# Mutations at the interface of a minibinder and a DUF2282 protein

The target was a DUF2282 domain-containing protein from Pseudomonadota, possibly a single domain of it, with this sequence: MPFLRDTLVALTLVASTIAMASADTLKFEGVAAIAAGAINPPNPVEGCNRAKQDAEQKAVNAGTKGLASWDRLSVDSDCSLSPQGATGVGFFYIFKARGNFIK

The starting design was a helical minibinder of 90 residues: MSEAERERIMYILGYALDLVAAGDPEGALRYLLRVVREGDSIDAMYEIFLRQVENFEEARGLFPPDEARELEEAMEILDRILREVIREVR

In silico complex, binder last:
């Protein structure tokens, strides 16, 4: 029965790994605005952090236990950035973050 | 209005607002007078500006309060400047 014992050990390790990685979570999206324009572009670290703080506040209000992870919303950041309106230049920019929070 | 025209007007307004926010409202006035003299519509600029004020009011709660106030103050100054440009070209 050596193959059965080896199979059972492998399945146990996989099941344990899956169980640890599959904690119940809720998603919350945070949104923040930063004043910026053609000359003074938005500070991306500041905008992203404010959006994350907004997501965290929503998660606290829903009674969650803590942050598990951030989704990656852009190539270079956890956050996405959009200019206000359709033009790519405006009076302010909107940042979004989306987090997974432990129930 | 074409997409290119709207995009240019947004750049003009954003540049003027940045001058106001940097403490140079006279520079913003000179810039906007030059732009209108060179052929851009002051009426289209003011219409688009008012739309941006509405967009700001809808998004106000997404700003820290100090930042919202500073942007609002800059937009109020730009409003007066745009009204002066309108007066100058009539």

On the target, the site comprised a strand (V31 to A35), the loop following it (A36 to N40), a second loop running from around Q84 through F91 to the strand residue F92, and the helical residues E46 and R50. The binder faced it with helices 1, 3 and 4 and the loop between the latter two.

All structures and binding effects described here were computed, not measured, and may be mistaken. A script chose the mutations, and each candidate was built from and compared with the current lead, initially the starting design.

## Helix 1 and the contacts around the target's phenylalanines

The first candidate combined M10R and A21R in helix 1 and was predicted to boost binding. M10 had rested against the target's G90, whereas R10 only skimmed the stretch from T87 to G90. A21 had made no lasting contact, but the longer R21 reached the target's A35, and the binder's D18 gained a hydrogen bond to the backbone of the target's N40. The added reach may have helped, although neither mutation could be credited separately. This candidate became the current lead.

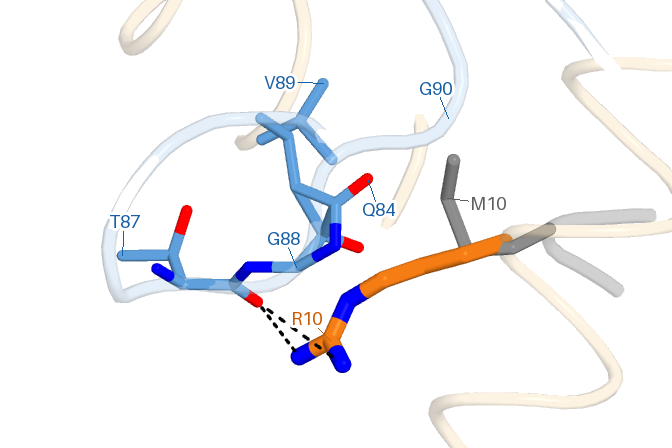
M10R beside the target's Q84 and T87 to G90, with the old side chain in gray, the new one in orange and target residues in blue. Each close-up shows one of several predicted models, with close polar atoms joined by dashes; the text counts only contacts that most of the models share.

L17F in helix 1, together with F63M in the loop after helix 3, came out behind in the prediction. Position 17 still met the target's F91, but the binder's L13 no longer did. F63 had lain against the target's A33, I34, A35 and F92, of which methionine retained only A33. A flexible chain probably covered this surface less well than a flat ring, though the bulkier F17 may also have contributed.

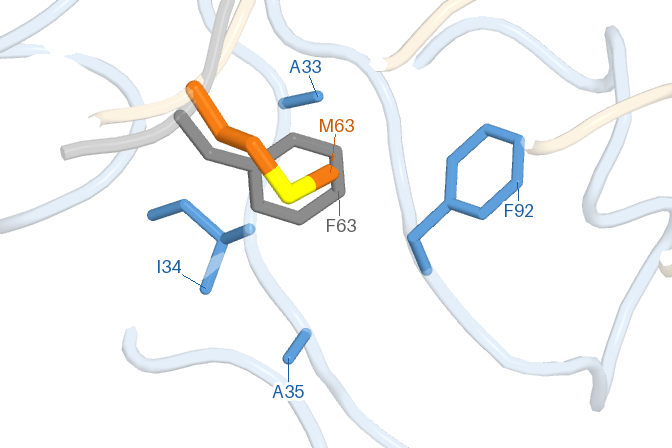
F63M with the target's A33, I34, A35 and F92.

F49M and R51M, both in helix 3, were predicted to diminish binding sharply. F49 had sat against the target's F91, while R51 had no stable partner on the target. The variant could not be placed reliably, so its contacts were unknown. Loss of the aromatic pairing was a plausible cause, but an effect of R51M on the binder itself could not be excluded.

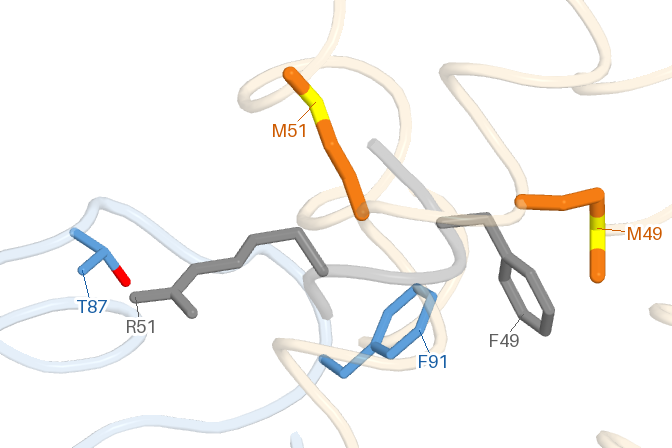
F49M and R51M laid onto the earlier design's pose, with the target's T87 and F91.

## Helix 1 along the target's loop backbone

With D18T alone, predicted binding was weaker. The aspartate, in helix 1, had touched the target's G37 and I39 and formed hydrogen bonds with the backbone of A38, I39 and N40. Threonine kept only a contact with I39. A carboxylate can accept hydrogen bonds from consecutive backbone NH groups in a loop, a role that threonine's hydroxyl apparently could not fill.

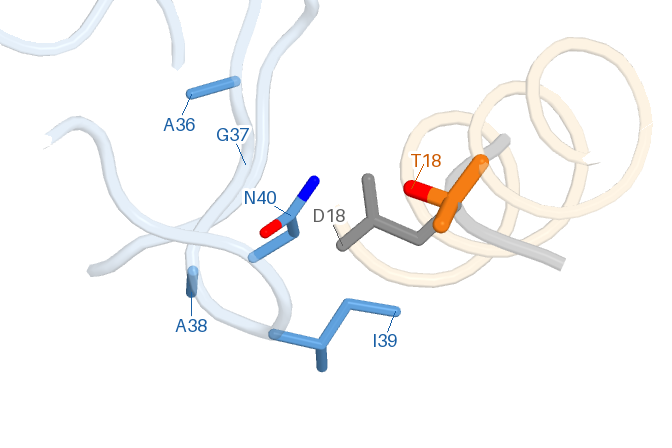
D18T with the target's loop from A36 to N40.

G14S, one helical turn earlier, was expected to help. Glycine had only grazed the target's G90 and F91. Serine settled against G90 and formed hydrogen bonds to the backbone of both A38 and G90, linking the target's two loops. Its hydroxyl seemed small enough to fit between them while supplying a polar partner to each. The mutation was carried forward in the current lead.

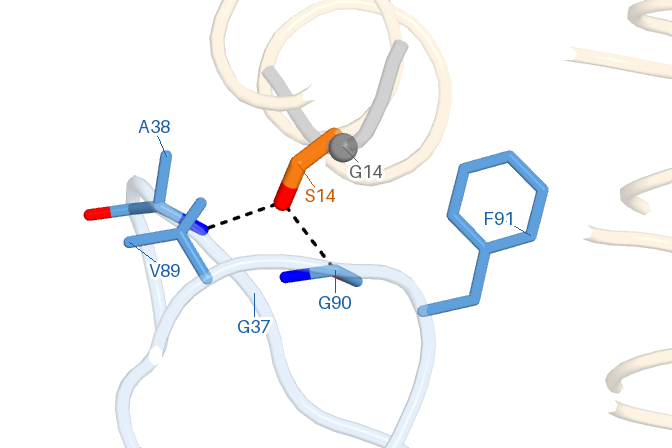
G14S with the target's G37, A38, V89, G90 and F91.

The candidate carrying D18Y and, in helix 3, L62V was expected to be a much weaker binder. Tyrosine lay against the target's I39 and N40 without any of the aspartate's backbone hydrogen bonds. Valine stayed on the target's strand but lost the contact with I94 and the main-chain hydrogen bond with A33. The binder's S14 and L19 also loosened from the target's G90 and I39, respectively. New contacts, from the binder's R10 to V89 and from its E67 to the A35 backbone, evidently did not compensate.

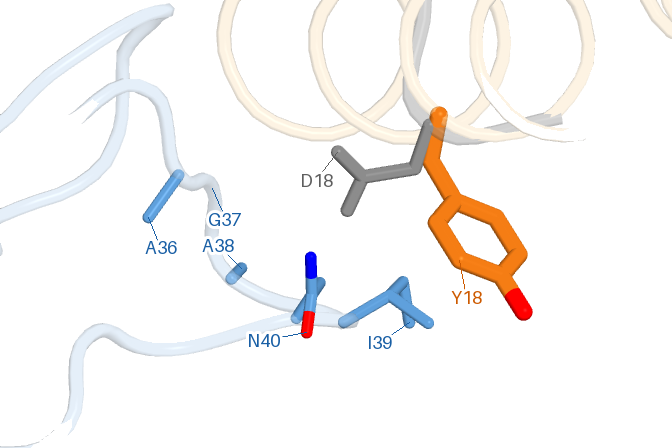
D18Y with the target's A36, G37, A38, I39 and N40.

## The periphery of the interface

Q52E and G61P, both in helix 3, left predicted binding about the same. Glutamate, similar in shape to glutamine, leaned on the target's F91 as before, and position 61 stayed clear of the target as either residue. The pair was not retained.

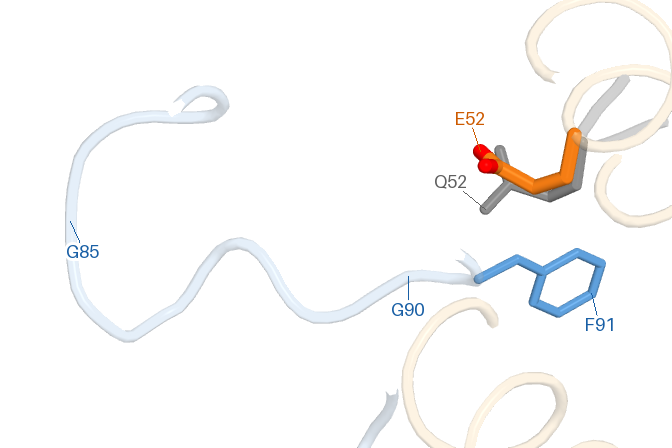
Q52E with the target's G85, G90 and F91.

E7K, near the start of helix 1, also made little difference to the prediction. Lysine rested on the target's T87, which glutamate had only brushed, and the binder's Q52 gained a hydrogen bond to the target's Q84. The charge reversal probably mattered little beside an uncharged threonine, and the current lead stood.

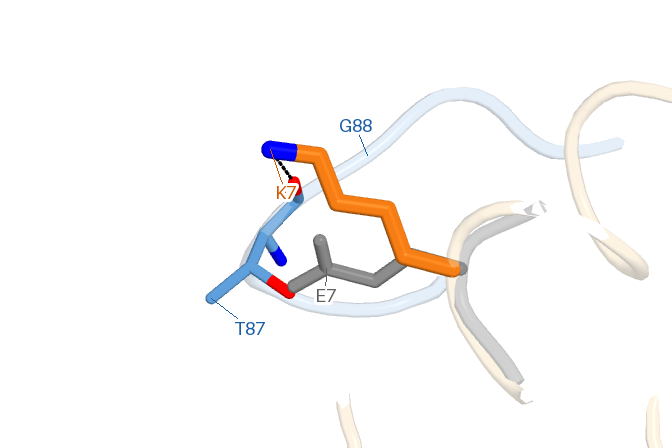
E7K with the target's T87 and G88.

S14G and A22Q in helix 1 were together expected to hurt. The return to glycine removed the hydrogen bonds to the backbone of the target's A38 and G90, while Q22, replacing an alanine without contacts, scarcely reached the target's N40. Hydrogen bonds appeared from the binder's D18 to the G37 backbone and from its Q52 to Q84, but seemingly could not replace the bridge. The result agreed with the earlier predicted gain from serine alone.

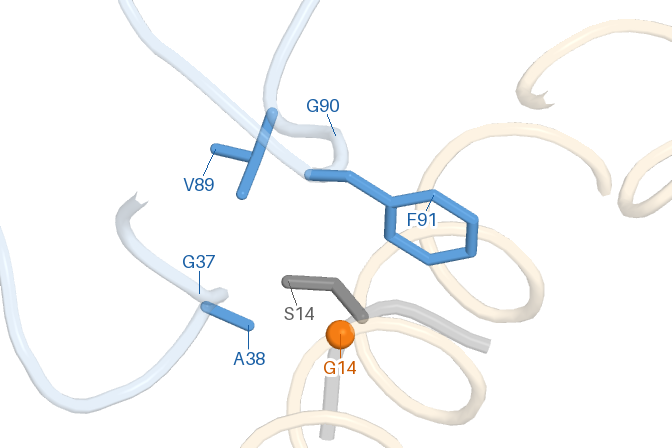
S14G with the target's G37, A38, V89, G90 and F91.

E7R, paired with P64L in the loop after helix 3, came out ahead in the prediction. R7 remained as marginal to the target's T87 as glutamate had been. Proline had made only glancing contact with the target's A33 and R50, whereas leucine lay against R50, whose long aliphatic stem can support a nonpolar neighbor. The binder's R10 also gained a hydrogen bond to the T87 backbone, and its L62 a contact with A32. The indifference to E7K pointed toward P64L as the likelier cause, but no variant isolated it. Both mutations entered the current lead.

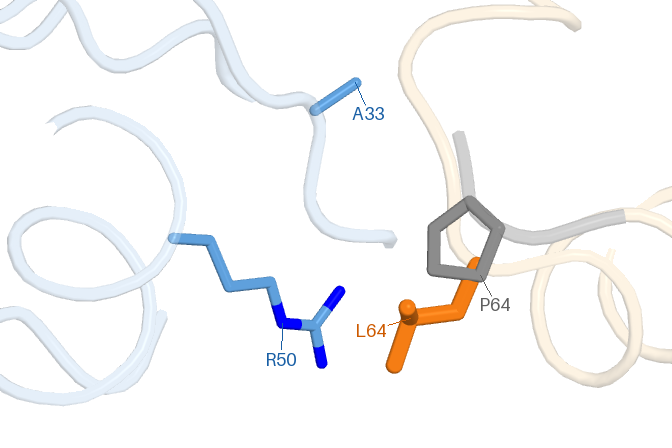
P64L with the target's A33 and R50.

## The nonpolar face of helix 3

F49D was predicted to diminish binding severely. It replaced the ring that met the target's F91 with a short, charged side chain, and no dependable arrangement of the complex emerged. A carboxylate is costly to bury and offers little nonpolar surface to a phenylalanine. Because this mutation was made alone, it tied the predicted loss to position 49, either through the interface or through the binder's own fold.

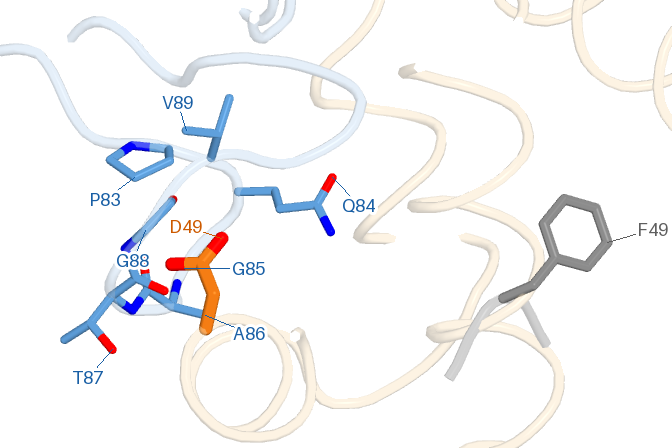
F49D laid onto the earlier design's pose, with the target's P83 to V89.

With N55H and L62F, predicted binding was essentially unchanged. Histidine took over the asparagine's contact with the target's F92. Phenylalanine covered the target's V31, A32 and A33 as leucine had, and preserved the main-chain hydrogen bond with A33. These positions appeared to have room for rings without profiting from them, so the current lead was kept.

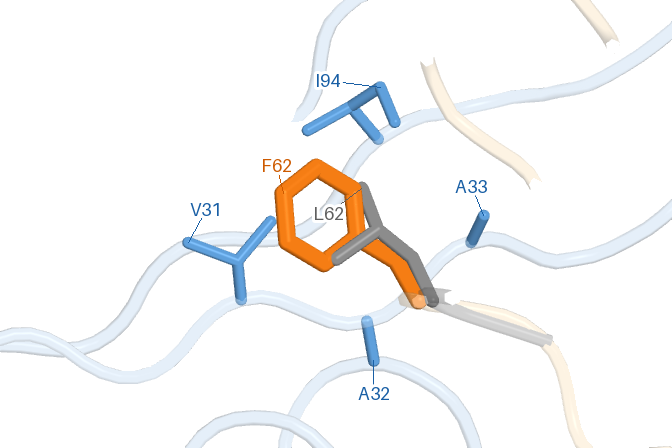
L62F with the target's V31, A32, A33 and I94.

## Helix 1 and the loop after helix 3

R21L was expected to give a weaker binder. Arginine had reached the target's A35, but leucine found no lasting contact, and the binder's S14 lost its close fit against G90. Although alanine is nonpolar, a hydrophobic residue was not enough here, and the length of the arginine was probably what counted.

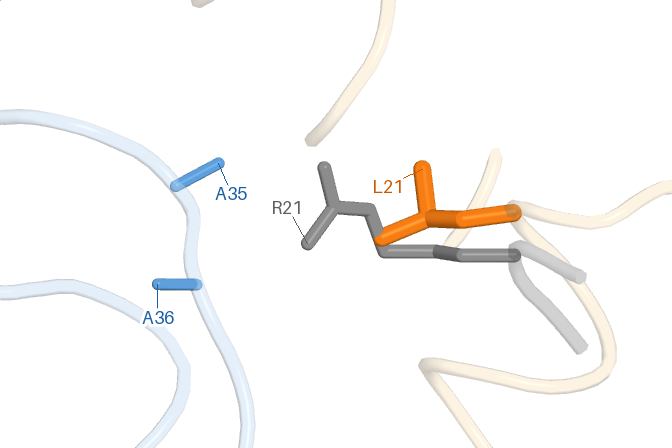
R21L with the target's A35 and A36.

Y15W with R21F came out far behind in the prediction. Y15 had covered the target's A38 and I39, whereas tryptophan met only I39, and F21 hardly reached A35. The binder's S14 again eased away from G90, although its R10 gained a hydrogen bond to the target's T87. The two rigid rings may have seated helix 1 less well, but their effects could not be separated.

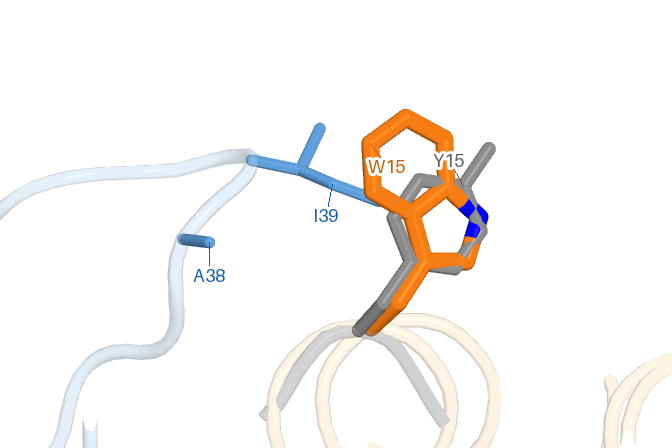
Y15W with the target's A38 and I39.

For D18V combined with L78E in helix 4, predicted binding was much weaker. Valine touched the target's A38 but had no side-chain group capable of hydrogen bonding. The loss spread along helix 1: Y11 left the target's A38, S14 lost its bond to that residue, and Y15 left I39, although R21 gained a bond to the A36 backbone. Position 78 stayed at the fringe of the target's F91, where a charge in place of leucine may have added to the penalty.

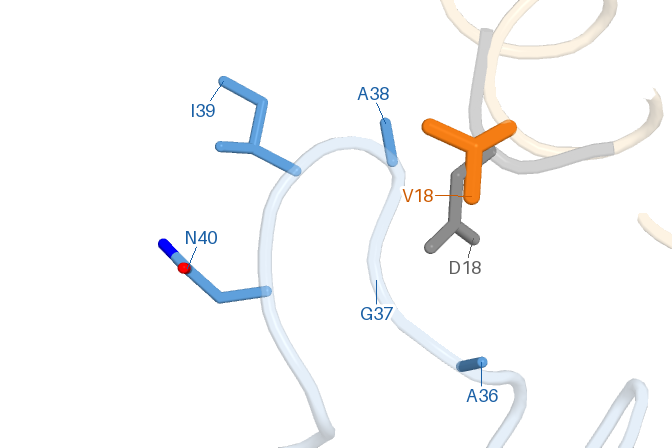
D18V with the target's A36, G37, A38, I39 and N40.

L19M in helix 1 and F63E in the loop were expected to hurt greatly. L19 had only brushed the target's I39, while F63 had covered A33 to A35 and F92. The prediction gave no trustworthy placement for this variant. Putting a charge on that nonpolar patch seemed the likelier cause, in keeping with the earlier candidate containing F63M, but neither had changed position 63 alone.

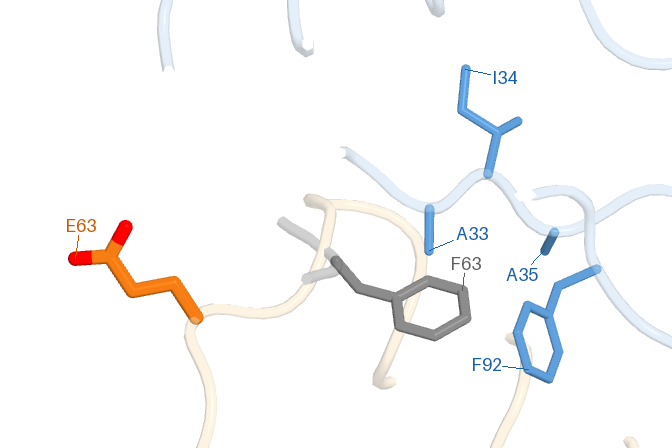
F63E laid onto the earlier design's pose, with the target's A33, I34, A35 and F92.

S14F and Y15F were predicted to diminish binding. F14 lay along the target's A36 to A38 instead of forming serine's hydrogen bonds to A38 and G90, and F15 lost the tyrosine's contacts with A38 and I39. Helix 1 appeared to shift. Its R10 traded the bond to the target's T87 for contact with V89, Y11 left A38, and D18 lost its bond to N40, while R21 bonded to the A36 backbone and A22 met I39. A ring was probably too large for the space that serine had occupied.

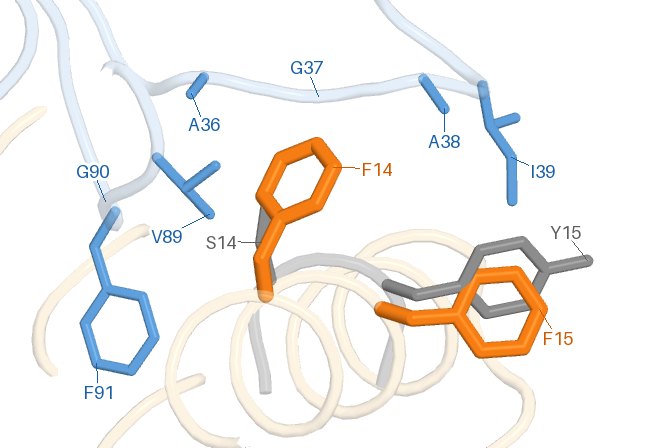
S14F and Y15F with the target's A36 to I39 and V89 to F91.

D18W with L62V was expected to be a far weaker binder. Valine this time preserved the leucine's strand contacts and main-chain hydrogen bond, which directed suspicion to position 18. Tryptophan lay on the target's G37 and A38 without the aspartate's hydrogen bonds. The binder's R10 lost its bond to T87, Y11 left A38 and S14 lost its bond there, although R21 gained one to the A36 backbone. As with the other replacements for D18, nonpolar contact seemed unable to substitute for the carboxylate.

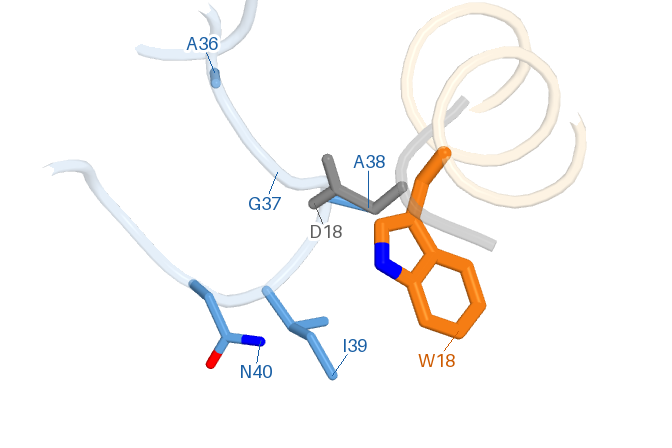
D18W with the target's A36, G37, A38, I39 and N40.

R10E had no appreciable effect on predicted binding. Glutamate kept a hydrogen bond to the backbone of the target's T87, added a further bond to that residue and touched A86. The extra contacts brought no evident gain, and this position seemed indifferent to the sign of its charge. The current lead retained arginine.

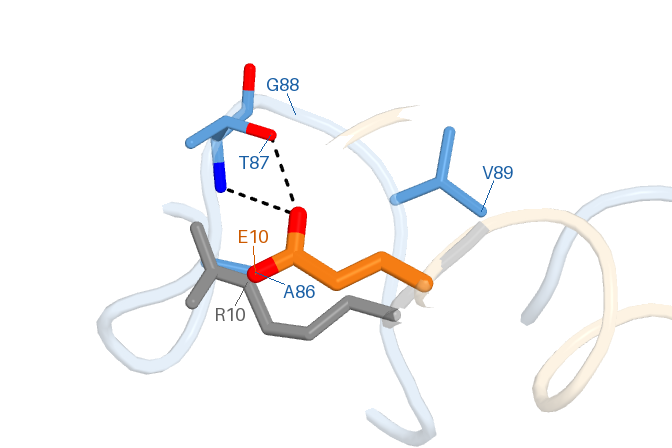
R10E with the target's A86, T87, G88 and V89.

## The interface as a whole

The best design overall carried E7R, M10R, G14S, A21R and P64L. It was expected to be a much stronger binder than the starting design, and its interface was predicted with confidence. Its sequence was: MSEAERRRIRYILSYALDLVRAGDPEGALRYLLRVVREGDSIDAMYEIFLRQVENFEEARGLFLPDEARELEEAMEILDRILREVIREVR

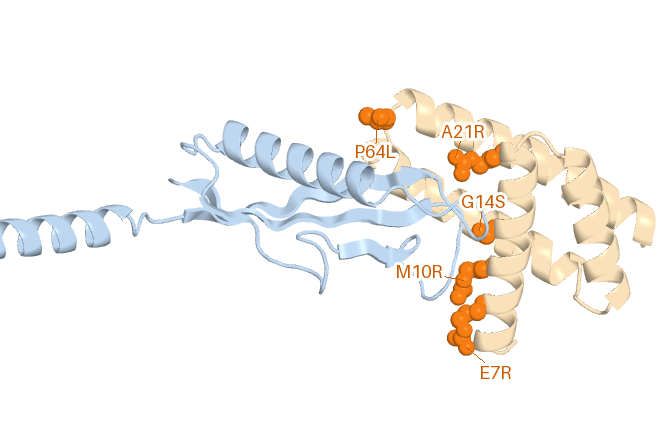
The whole final complex, with the target in pale blue, the binder in pale orange and the side chains that differ from the start as orange spheres.

The predictions favored a binder that offered precise polar partners to the target's loop backbone and nonpolar cover to its phenylalanines. On helix 1, this meant aspartate at position 18 for the backbone of the target's A38 to N40, and a small hydroxyl-bearing serine at 14 to bridge A38 and G90. A long arginine at 21 reached the target's A35, and tyrosine at 15 covered A38 and I39, although that tyrosine was never changed alone.

The favored nonpolar surface placed the binder's F49, flanked by L13, L17 and M75, against the target's F91. The binder's F63 spanned the target's A33 to A35 and F92, with the support for that ring coming from paired mutations. Leucine or phenylalanine at 62 suited the target's strand, and leucine at 64 probably helped beside the target's R50, which also formed a salt bridge with the binder's E67. Binder positions 7 and 10 tolerated either charge, and 52, 55 and 61 accepted the substitutions tried.

The predictions argued against replacing the binder's D18, against glycine or a bulky ring at 14, against leucine or phenylalanine at 21, and against exchanging the rings at 49 and 63 for flexible or, above all, acidic side chains.